Client: The target is the SAM domain of the yeast kinase Ste11, and what stands out in the site is a cysteine on a helix, with greasy residues and charged ones close by. What are we putting against it?

Consultant: A nanobody, a single antibody domain whose three variable loops, CDR1 to CDR3, do much of the contacting. Both chains are numbered sequentially from their first residue.
Target, Ste11 SAM domain: NDLPFVQLFLEEIGCTQYLDSFIQCNLVTEEEIKYLDKDILIALGVNKIGDRLKILRKSKSFQRD
Binder, starting nanobody: EVQLVESGGGLVQAGGSLRLSCAASGRTVSDYNMGWFRQAPGKERTFVARISSSTGTTYYADSVKGRFTISRDNAKNTVYLQMNSLKPEDTAIYYCAALRVDRSGRILLYWGQGTQVTVSS

The two are predicted to dock like this:
Amino acid sequence: NDLPFVQLFLEEIGCTQYLDSFIQCNLVTEEEIKYLDKDILIALGVNKIGDRLKILRKSKSFQRD
Amino acid sequence: EVQLVESGGGLVQAGGSLRLSCAASGRTVSDYNMGWFRQAPGKERTFVARISSSTGTTYYADSVKGRFTISRDNAKNTVYLQMNSLKPEDTAIYYCAALRVDRSGRILLYWGQGTQVTVSS
Repeated sequence: NDLPFVQLFLEEIGCTQYLDSFIQCNLVTEEEIKYLDKDILIALGVNKIGDRLKILRKSKSFQRD
Repeated sequence: EVQLVESGGGLVQAGGSLRLSCAASGRTVSDYNMGWFRQAPGKERTFVARISSSTGTTYYADSVKGRFTISRDNAKNTVYLQMNSLKPEDTAIYYCAALRVDRSGRILLYWGQGTQVTVSS
């Protein structure tokens, strides 16, 4: 697959409406995505609390000890 | 680091217009994805508008589409928010923000201090 990491990330949680915002802000790789926080998501235009929670939950799943 | 100072807020009647300015120093605004955000009393800060660093592509929250316009003047190192057809629900502190990703993949986000917009009925 040649799809960017962020596209697969958002598709899995049903949040593809934000894909253009992630790409425009150069947030595309696992390295960039795994440390998202609330302020960054608001900056990307993710105003719905439920969508932020979905994205943050999945993002944290890529953080390792 | 970039420093951001917002101006242009004030009191305006419903249906009126205001233009907000975000003056940047330290780095050029074209290095960042620049945005406007707002926070009403007792609520979270929410996204209003963004202009991308490279292409100048704009994006707006649904609640402001067709009424607000973000623009950038690289010569003045300033970003603007033209707000038309203002409604009382637009009342908030408006913040400018700058976002970029550095070469190591770290996300850098900087906020201004905010400017108050009050829309009376």

Client: How does the starting design sit on that cysteine, and how far can I trust the picture?

Consultant: The cysteine is target Cys25. Binder Asn33 (CDR1), Arg50 (CDR2) and Leu99 (CDR3) all touch it. Farther along CDR3, Val101, Ile107 and Leu109 cover target Leu27, Ile40 and Ala43, while framework Glu44 forms salt bridges with target Lys38 and Arg52. Everything here, structures and outcomes alike, is computed; nothing has been measured. Each step is compared with the best design so far, and only a predicted improvement is carried forward.

Client: First step: R50I, G105R and L109I together. Arg50 hydrogen-bonds to target Ser21 and Gln24 and to the backbone of Leu44. Gly105 only grazes Glu32, and Leu109 lies on Asp39, Ile40 and Ala43. Does the trio make the binder stickier?

Consultant: No, much less sticky, by prediction. The model finds no reliable placement for it, so there are no new contacts to read. One likely factor is that isoleucine cannot make arginine's hydrogen bonds, though the three substitutions aren't separated.

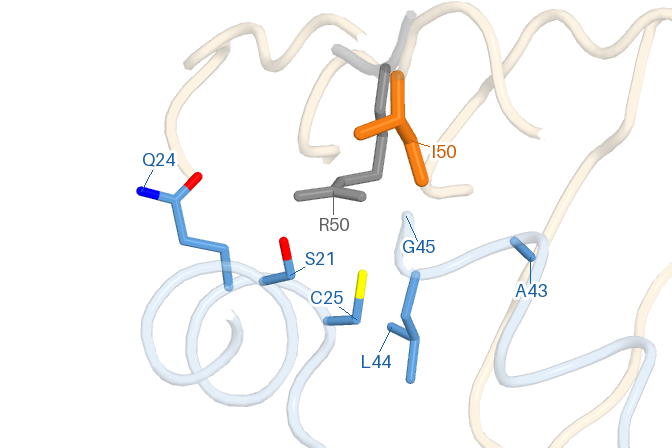
R50I in close-up, with the old side chain gray, the new one orange and target residues including Ser21, Gln24, Cys25 and Leu44 blue. Each close-up shows one of several predicted models, with close polar atoms joined by dashes; the discussion ignores those that don't recur across predictions.

Client: Next, L109R alone, at the CDR3 leucine on target Asp39, Ile40 and Ala43. Is it predicted to strengthen or weaken binding?

Consultant: To weaken it, by a wide margin. The pose is again unreliable. Arginine could in principle pair with Asp39, but a charged side chain probably suits neighbors like Ile40 and Ala43 poorly.

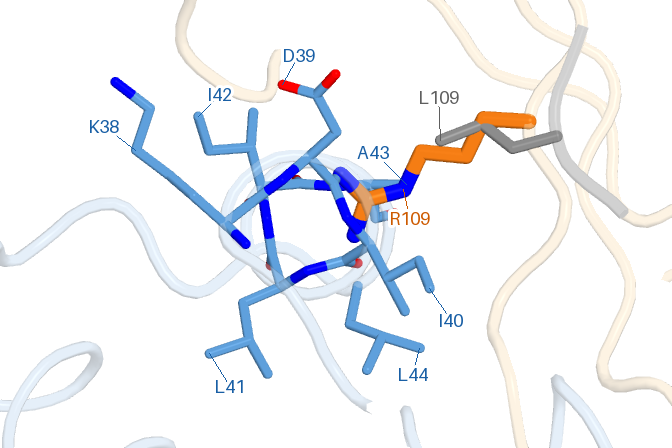
L109R laid onto the earlier design's pose, near target Asp39, Ile40 and Ala43.

Client: Now L99F, in CDR3, where the leucine touches target Cys25. Gain, loss or no real change?

Consultant: A predicted gain, so Phe99 is carried forward. It still meets Cys25 and now reaches Ile40 and Ala43 as well. The larger aromatic surface probably covers more of this greasy patch. Nearby, Val101 gives up Asn26 and Leu109 gives up Ala43.

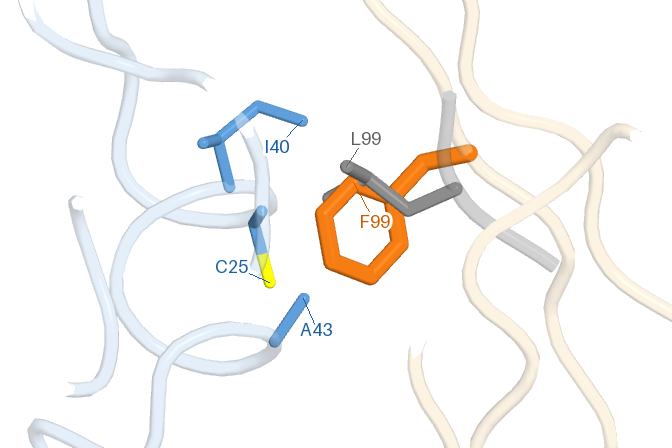
L99F beside target Cys25, Ile40 and Ala43.

Client: Then V101F, two residues along. The valine touches target Leu27 and Glu32. Is the variant a stronger or weaker binder than the best design so far?

Consultant: Far weaker, by prediction, with no dependable pose. Perhaps the bulkier ring doesn't fit in this version of the loop, but no contacts are available to confirm that.

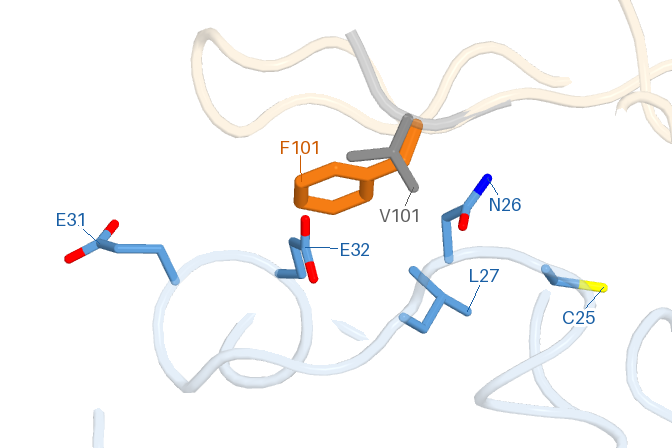
V101F near target Cys25, Leu27, Glu31 and Glu32.

Client: Next step: M34R in CDR1, S53L in CDR2 and R100Q in CDR3. None of the old residues holds a steady contact with the target. Is binding predicted to drop?

Consultant: Yes, it's predicted to drop. The new residues don't touch the target either. What disappears is elsewhere: Asn33 on Cys25, Phe47 on Ile42 and Val101 on Glu32. The effect looks indirect, and the contacts don't say which substitution causes it.

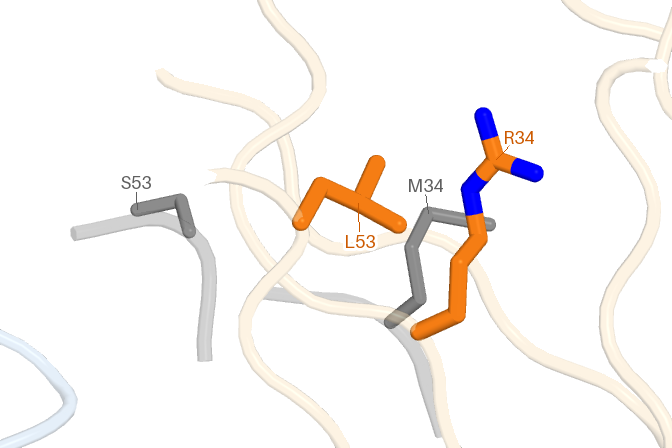
M34R and S53L, with no target residue close enough to be drawn.

Client: Now N33Y, T57M and L109A. Asn33 touches target Cys25, Thr57 touches Gln24, and Leu109 touches Asp39 and Ile40. Which way does affinity shift?

Consultant: Sharply downward, by prediction, and the pose can't be trusted. Alanine's small side chain probably leaves Ile40 less covered, but the other two changes may share the blame.

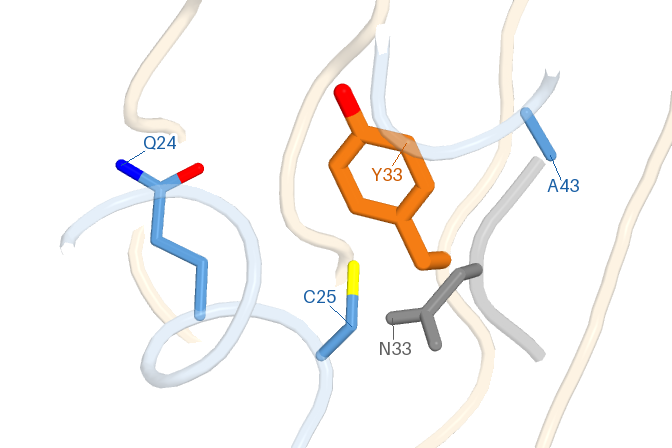
N33Y near target Gln24, Cys25 and Ala43.

Client: N33Y again, this time with Y59W and F99G. Asn33 touches target Cys25, Tyr59 in CDR2 only grazes Ser21, Gln24 and Leu44, and Phe99 covers Cys25, Ile40 and Ala43. Stickier?

Consultant: No, less sticky, by prediction. Tyr33 keeps Cys25 and Trp59 settles on Gln24, but Gly99 has no steady contact. Glycine has no side chain to cover the greasy patch, which is a plausible reason, though not an isolated one. Arg50 also loses its hydrogen bond to Gln24.

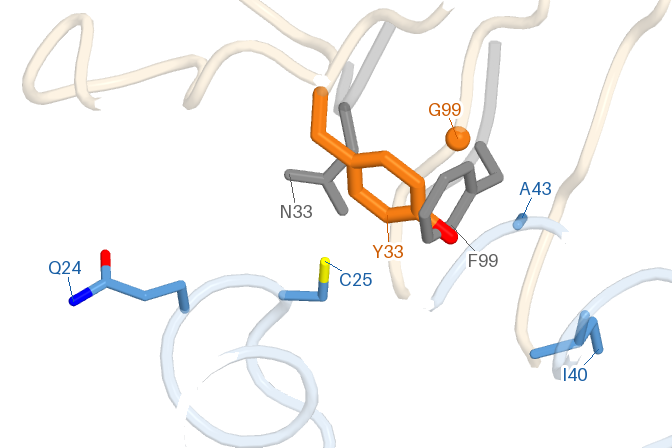
N33Y and F99G near target Gln24, Cys25, Ile40 and Ala43.

Client: Let's take position 33 alone, with N33V. The asparagine touches target Cys25. Is binding predicted to strengthen or weaken?

Consultant: To weaken. Val33 still touches Cys25, so the direct contact doesn't explain the result. The losses are elsewhere: Phe47 on Ile42, Arg50's hydrogen bond to the backbone of Ala43, and Trp111 on Asp39.

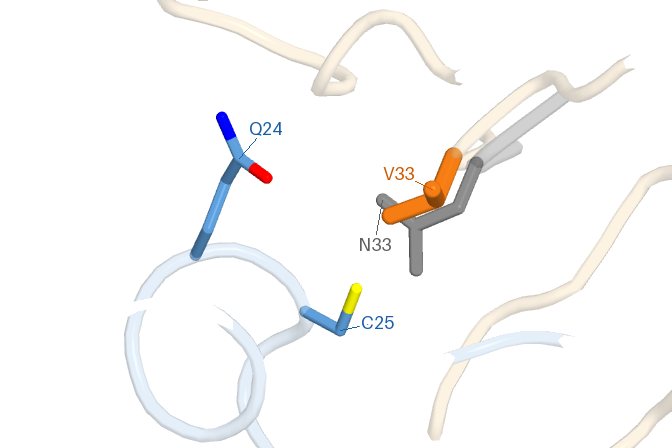
N33V beside target Gln24 and Cys25.

Client: Next, N33R, R50W and S52N. Asn33 touches target Cys25, Ser52 touches Gln24, and Arg50 hydrogen-bonds to Ser21, Gln24 and the backbones of Ala43 and Leu44. Gain, loss or no real change?

Consultant: A large predicted loss, without a reliable pose. Tryptophan is big but can't replace arginine's charge or its several hydrogen bonds, which may be part of it. The trio doesn't show how much each change contributes.

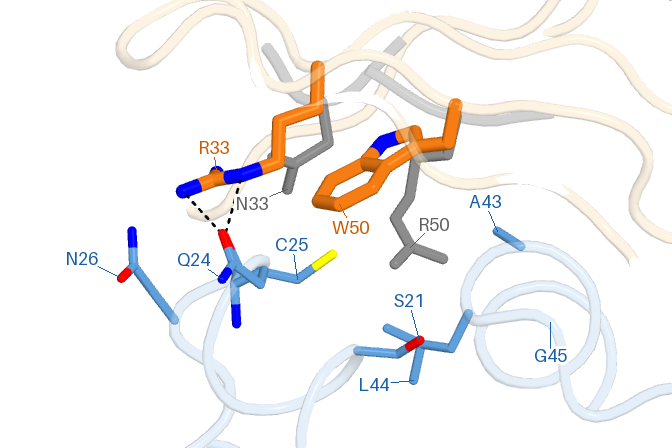
R50W and N33R near target Ser21, Gln24, Cys25 and Leu44.

Client: T57P alone, then. This CDR2 threonine touches target Gln24. Is the variant stronger or weaker than the best design so far?

Consultant: Neither; it's predicted to be about on par, so it isn't adopted at this step. Pro57 still touches Gln24, which suggests that the contact doesn't depend on threonine's hydroxyl.

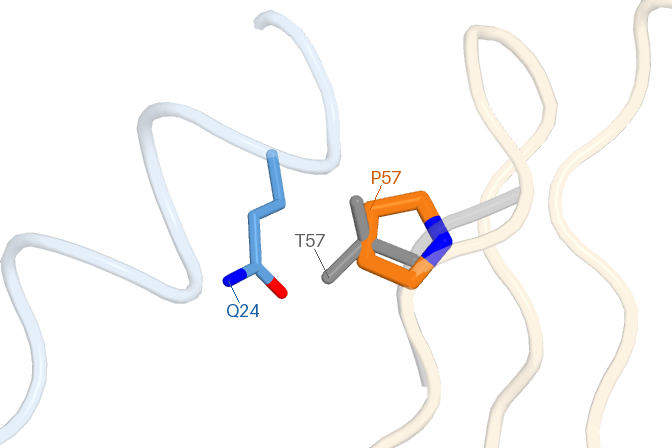
T57P beside target Gln24.

Client: Back to CDR3 with V101L, I107F and L109K. Val101 touches target Leu27 and Glu32, Ile107 touches Leu27, Leu36 and Ile40, and Leu109 touches Asp39 and Ile40. Is binding predicted to drop?

Consultant: Yes, a long way, and no pose can be relied on. Lysine at 109 puts a charge beside Ile40, a likely problem given the prediction for L109R. The parts played by Leu101 and Phe107 remain unknown.

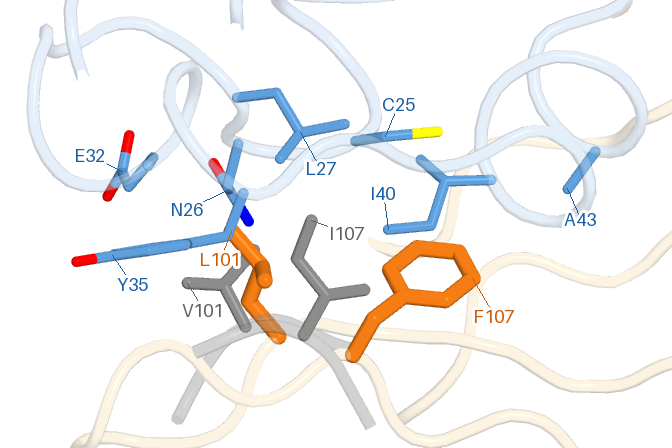
V101L and I107F near target Leu27, Glu32, Tyr35 and Ile40.

Client: R50K keeps the positive charge. The arginine hydrogen-bonds to target Ser21, Gln24 and the backbones of Ala43 and Leu44. Which way does affinity move?

Consultant: Downward, by prediction. Lys50 keeps only the hydrogen bond to Ser21 and its contact with Cys25. Ser54 and Thr55 gain hydrogen bonds to Gln24, apparently without making up the difference. Lysine has fewer hydrogen-bonding groups than arginine, so charge alone is probably not enough here.

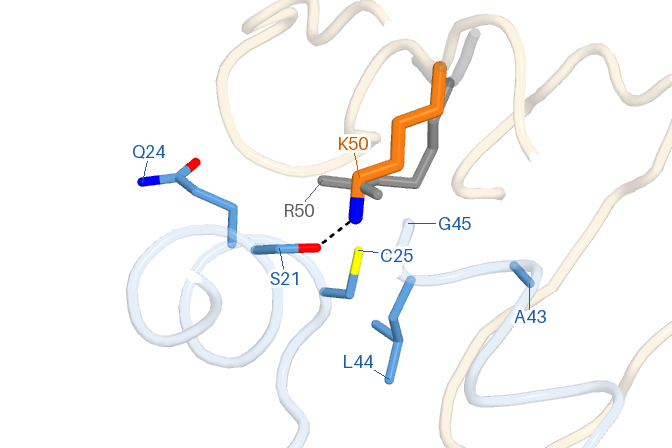
R50K near target Ser21, Gln24, Cys25, Ala43 and Leu44.

Client: Now T57P, G105R and L109F together. Thr57 touches target Gln24, Gly105 only grazes Glu31 and Glu32, and Leu109 lies on Asp39 and Ile40. Stickier?

Consultant: Yes, stickier, by prediction, and all three are carried forward. Arg105 forms a salt bridge with Glu32 and a hydrogen bond with Thr29. Phe109 keeps Asp39 and Ile40 and adds Ala43, while Pro57 now has only a faint contact with Gln24. Opposite charges at 105 and a broader greasy surface at 109 are plausible reasons. T57P alone came out level, but nothing separates the other two.

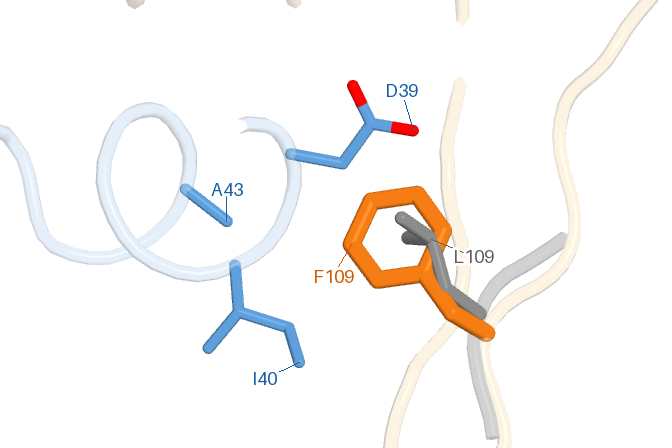
L109F beside target Asp39, Ile40 and Ala43.

Client: Next, N33G, Y59M and V101M. Asn33 touches target Cys25, Tyr59 grazes Ser21, Leu44 and Gly45, and Val101 touches Leu27 and Glu32. Does the model strengthen or weaken binding?

Consultant: It weakens it greatly, and the pose is not dependable. Glycine at 33 removes the side chain that met Cys25, a possible contributor, but the three can't be told apart.

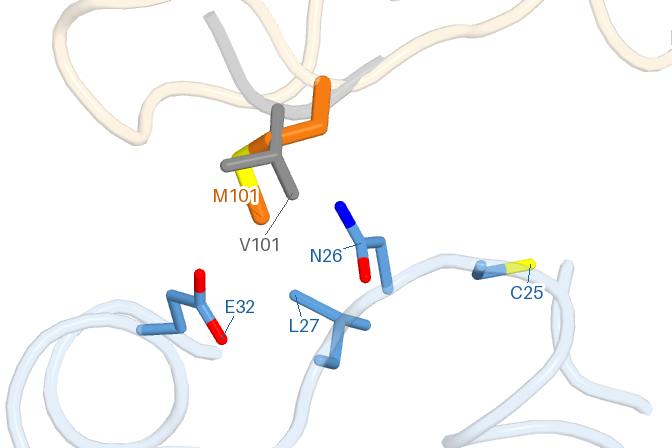
V101M near target Cys25, Asn26, Leu27 and Glu32.

Client: Then R50Q, R105N and I107F. Arg50 hydrogen-bonds to target Ser21, Gln24 and two backbones, Arg105 pairs with Glu32, and Ile107 touches Leu27 and Ile40. Gain, loss or no real change?

Consultant: A large predicted loss, again with no trustworthy pose. The step gives up two positive charges, one of them paired with Glu32, which probably hurts. Phe107 may matter too.

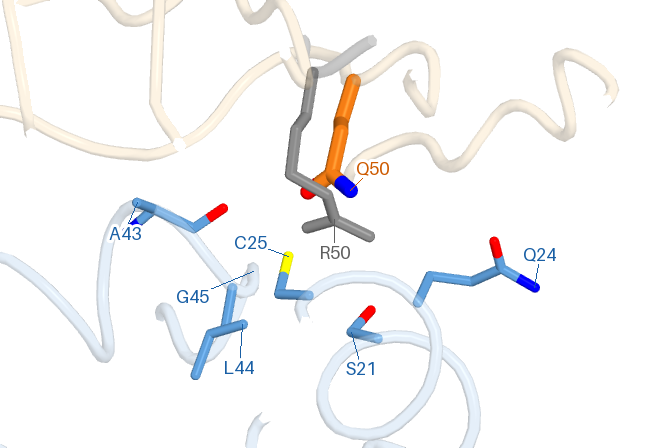
R50Q near target Ser21, Gln24, Cys25 and Leu44.

Client: Now N33F, R100Q and V101F. Asn33 touches target Cys25, Arg100 has no steady contact, and Val101 touches Leu27 and Glu32. Stronger or weaker than the best design so far?

Consultant: Stronger, by prediction, so all three are carried forward. Phe33 stays on Cys25, and Phe101 reaches Cys25, Leu27, Ile40 and Ala43. More aromatic surface over greasy residues is the likely reason. There are costs: Phe99 leaves Cys25, and Arg105 loses its salt bridge with Glu32. V101F alone was predicted to do badly in an earlier background, so its value seems to depend on its surroundings. Which neighbor matters isn't shown.

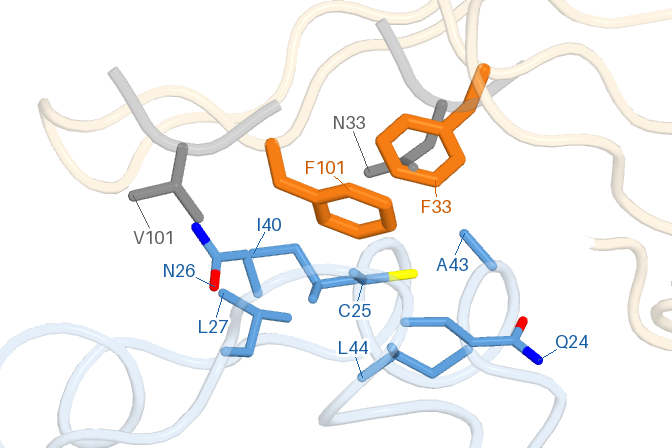
V101F and N33F near target Cys25, Leu27, Ile40 and Ala43.

Client: And F33I, R50T and F99M? Phe33 touches target Cys25, Phe99 touches Ala43, and Arg50 hydrogen-bonds to Ser21, Gln24 and the backbone of Ala43. Is binding predicted to drop?

Consultant: Yes, steeply, and no reliable pose emerges. Threonine is shorter than arginine and uncharged, so it probably can't replace those hydrogen bonds. Losing two aromatic rings may add to the damage.

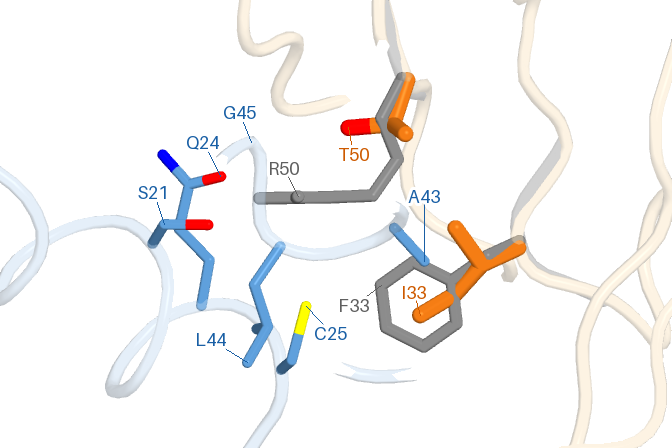
R50T and F33I laid onto the earlier design's pose, near target Ser21, Gln24, Cys25 and Ala43.

Client: Which design comes out best overall?

Consultant: The one carrying N33F, T57P, L99F, R100Q, V101F, G105R and L109F. It is predicted to bind far better than the start, though the model is only moderately confident in its interface.
Best design overall: EVQLVESGGGLVQAGGSLRLSCAASGRTVSDYFMGWFRQAPGKERTFVARISSSTGPTYYADSVKGRFTISRDNAKNTVYLQMNSLKPEDTAIYYCAAFQFDRSRRILFYWGQGTQVTVSS

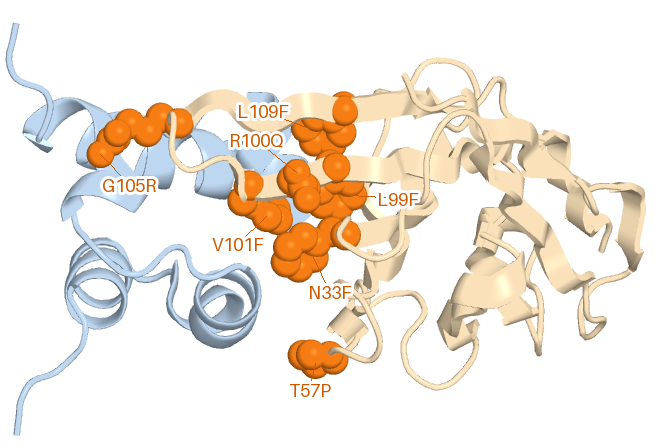
The whole final complex, with the target pale blue, the binder pale orange and the side chains that differ from the start shown as orange spheres.

Client: So what does this target want from a binder?

Consultant: The predictions favor arginine at binder position 50, hydrogen-bonding to target Ser21 and Gln24 beside Cys25. Lysine alone was weaker, and isoleucine, tryptophan, glutamine and threonine all appeared in combinations that did much worse.

They also favor aromatic cover over target Cys25, Leu27, Ile40 and Ala43. Phenylalanine at 99 has the clearest support, since it helped alone. At 33, 101 and 109 it helped only in combinations, and at 101 it failed alone in an earlier background. At 109, avoid a positive charge: arginine failed alone, and lysine failed in company.

Client: And the rest?

Consultant: Hold those more loosely. Arginine at 105 can pair with target Glu32, but it appears in both a failed and a successful trio, and the best design no longer shows that salt bridge. Position 57 tolerates proline. Isoleucine at 107 is the safer choice, since phenylalanine there appeared only in failed trios. Framework Glu44, with its salt bridges to target Lys38 and Arg52, was never varied, nor were Phe37 and Phe47 on the greasy side, so keeping them is sensible but untested even in the model.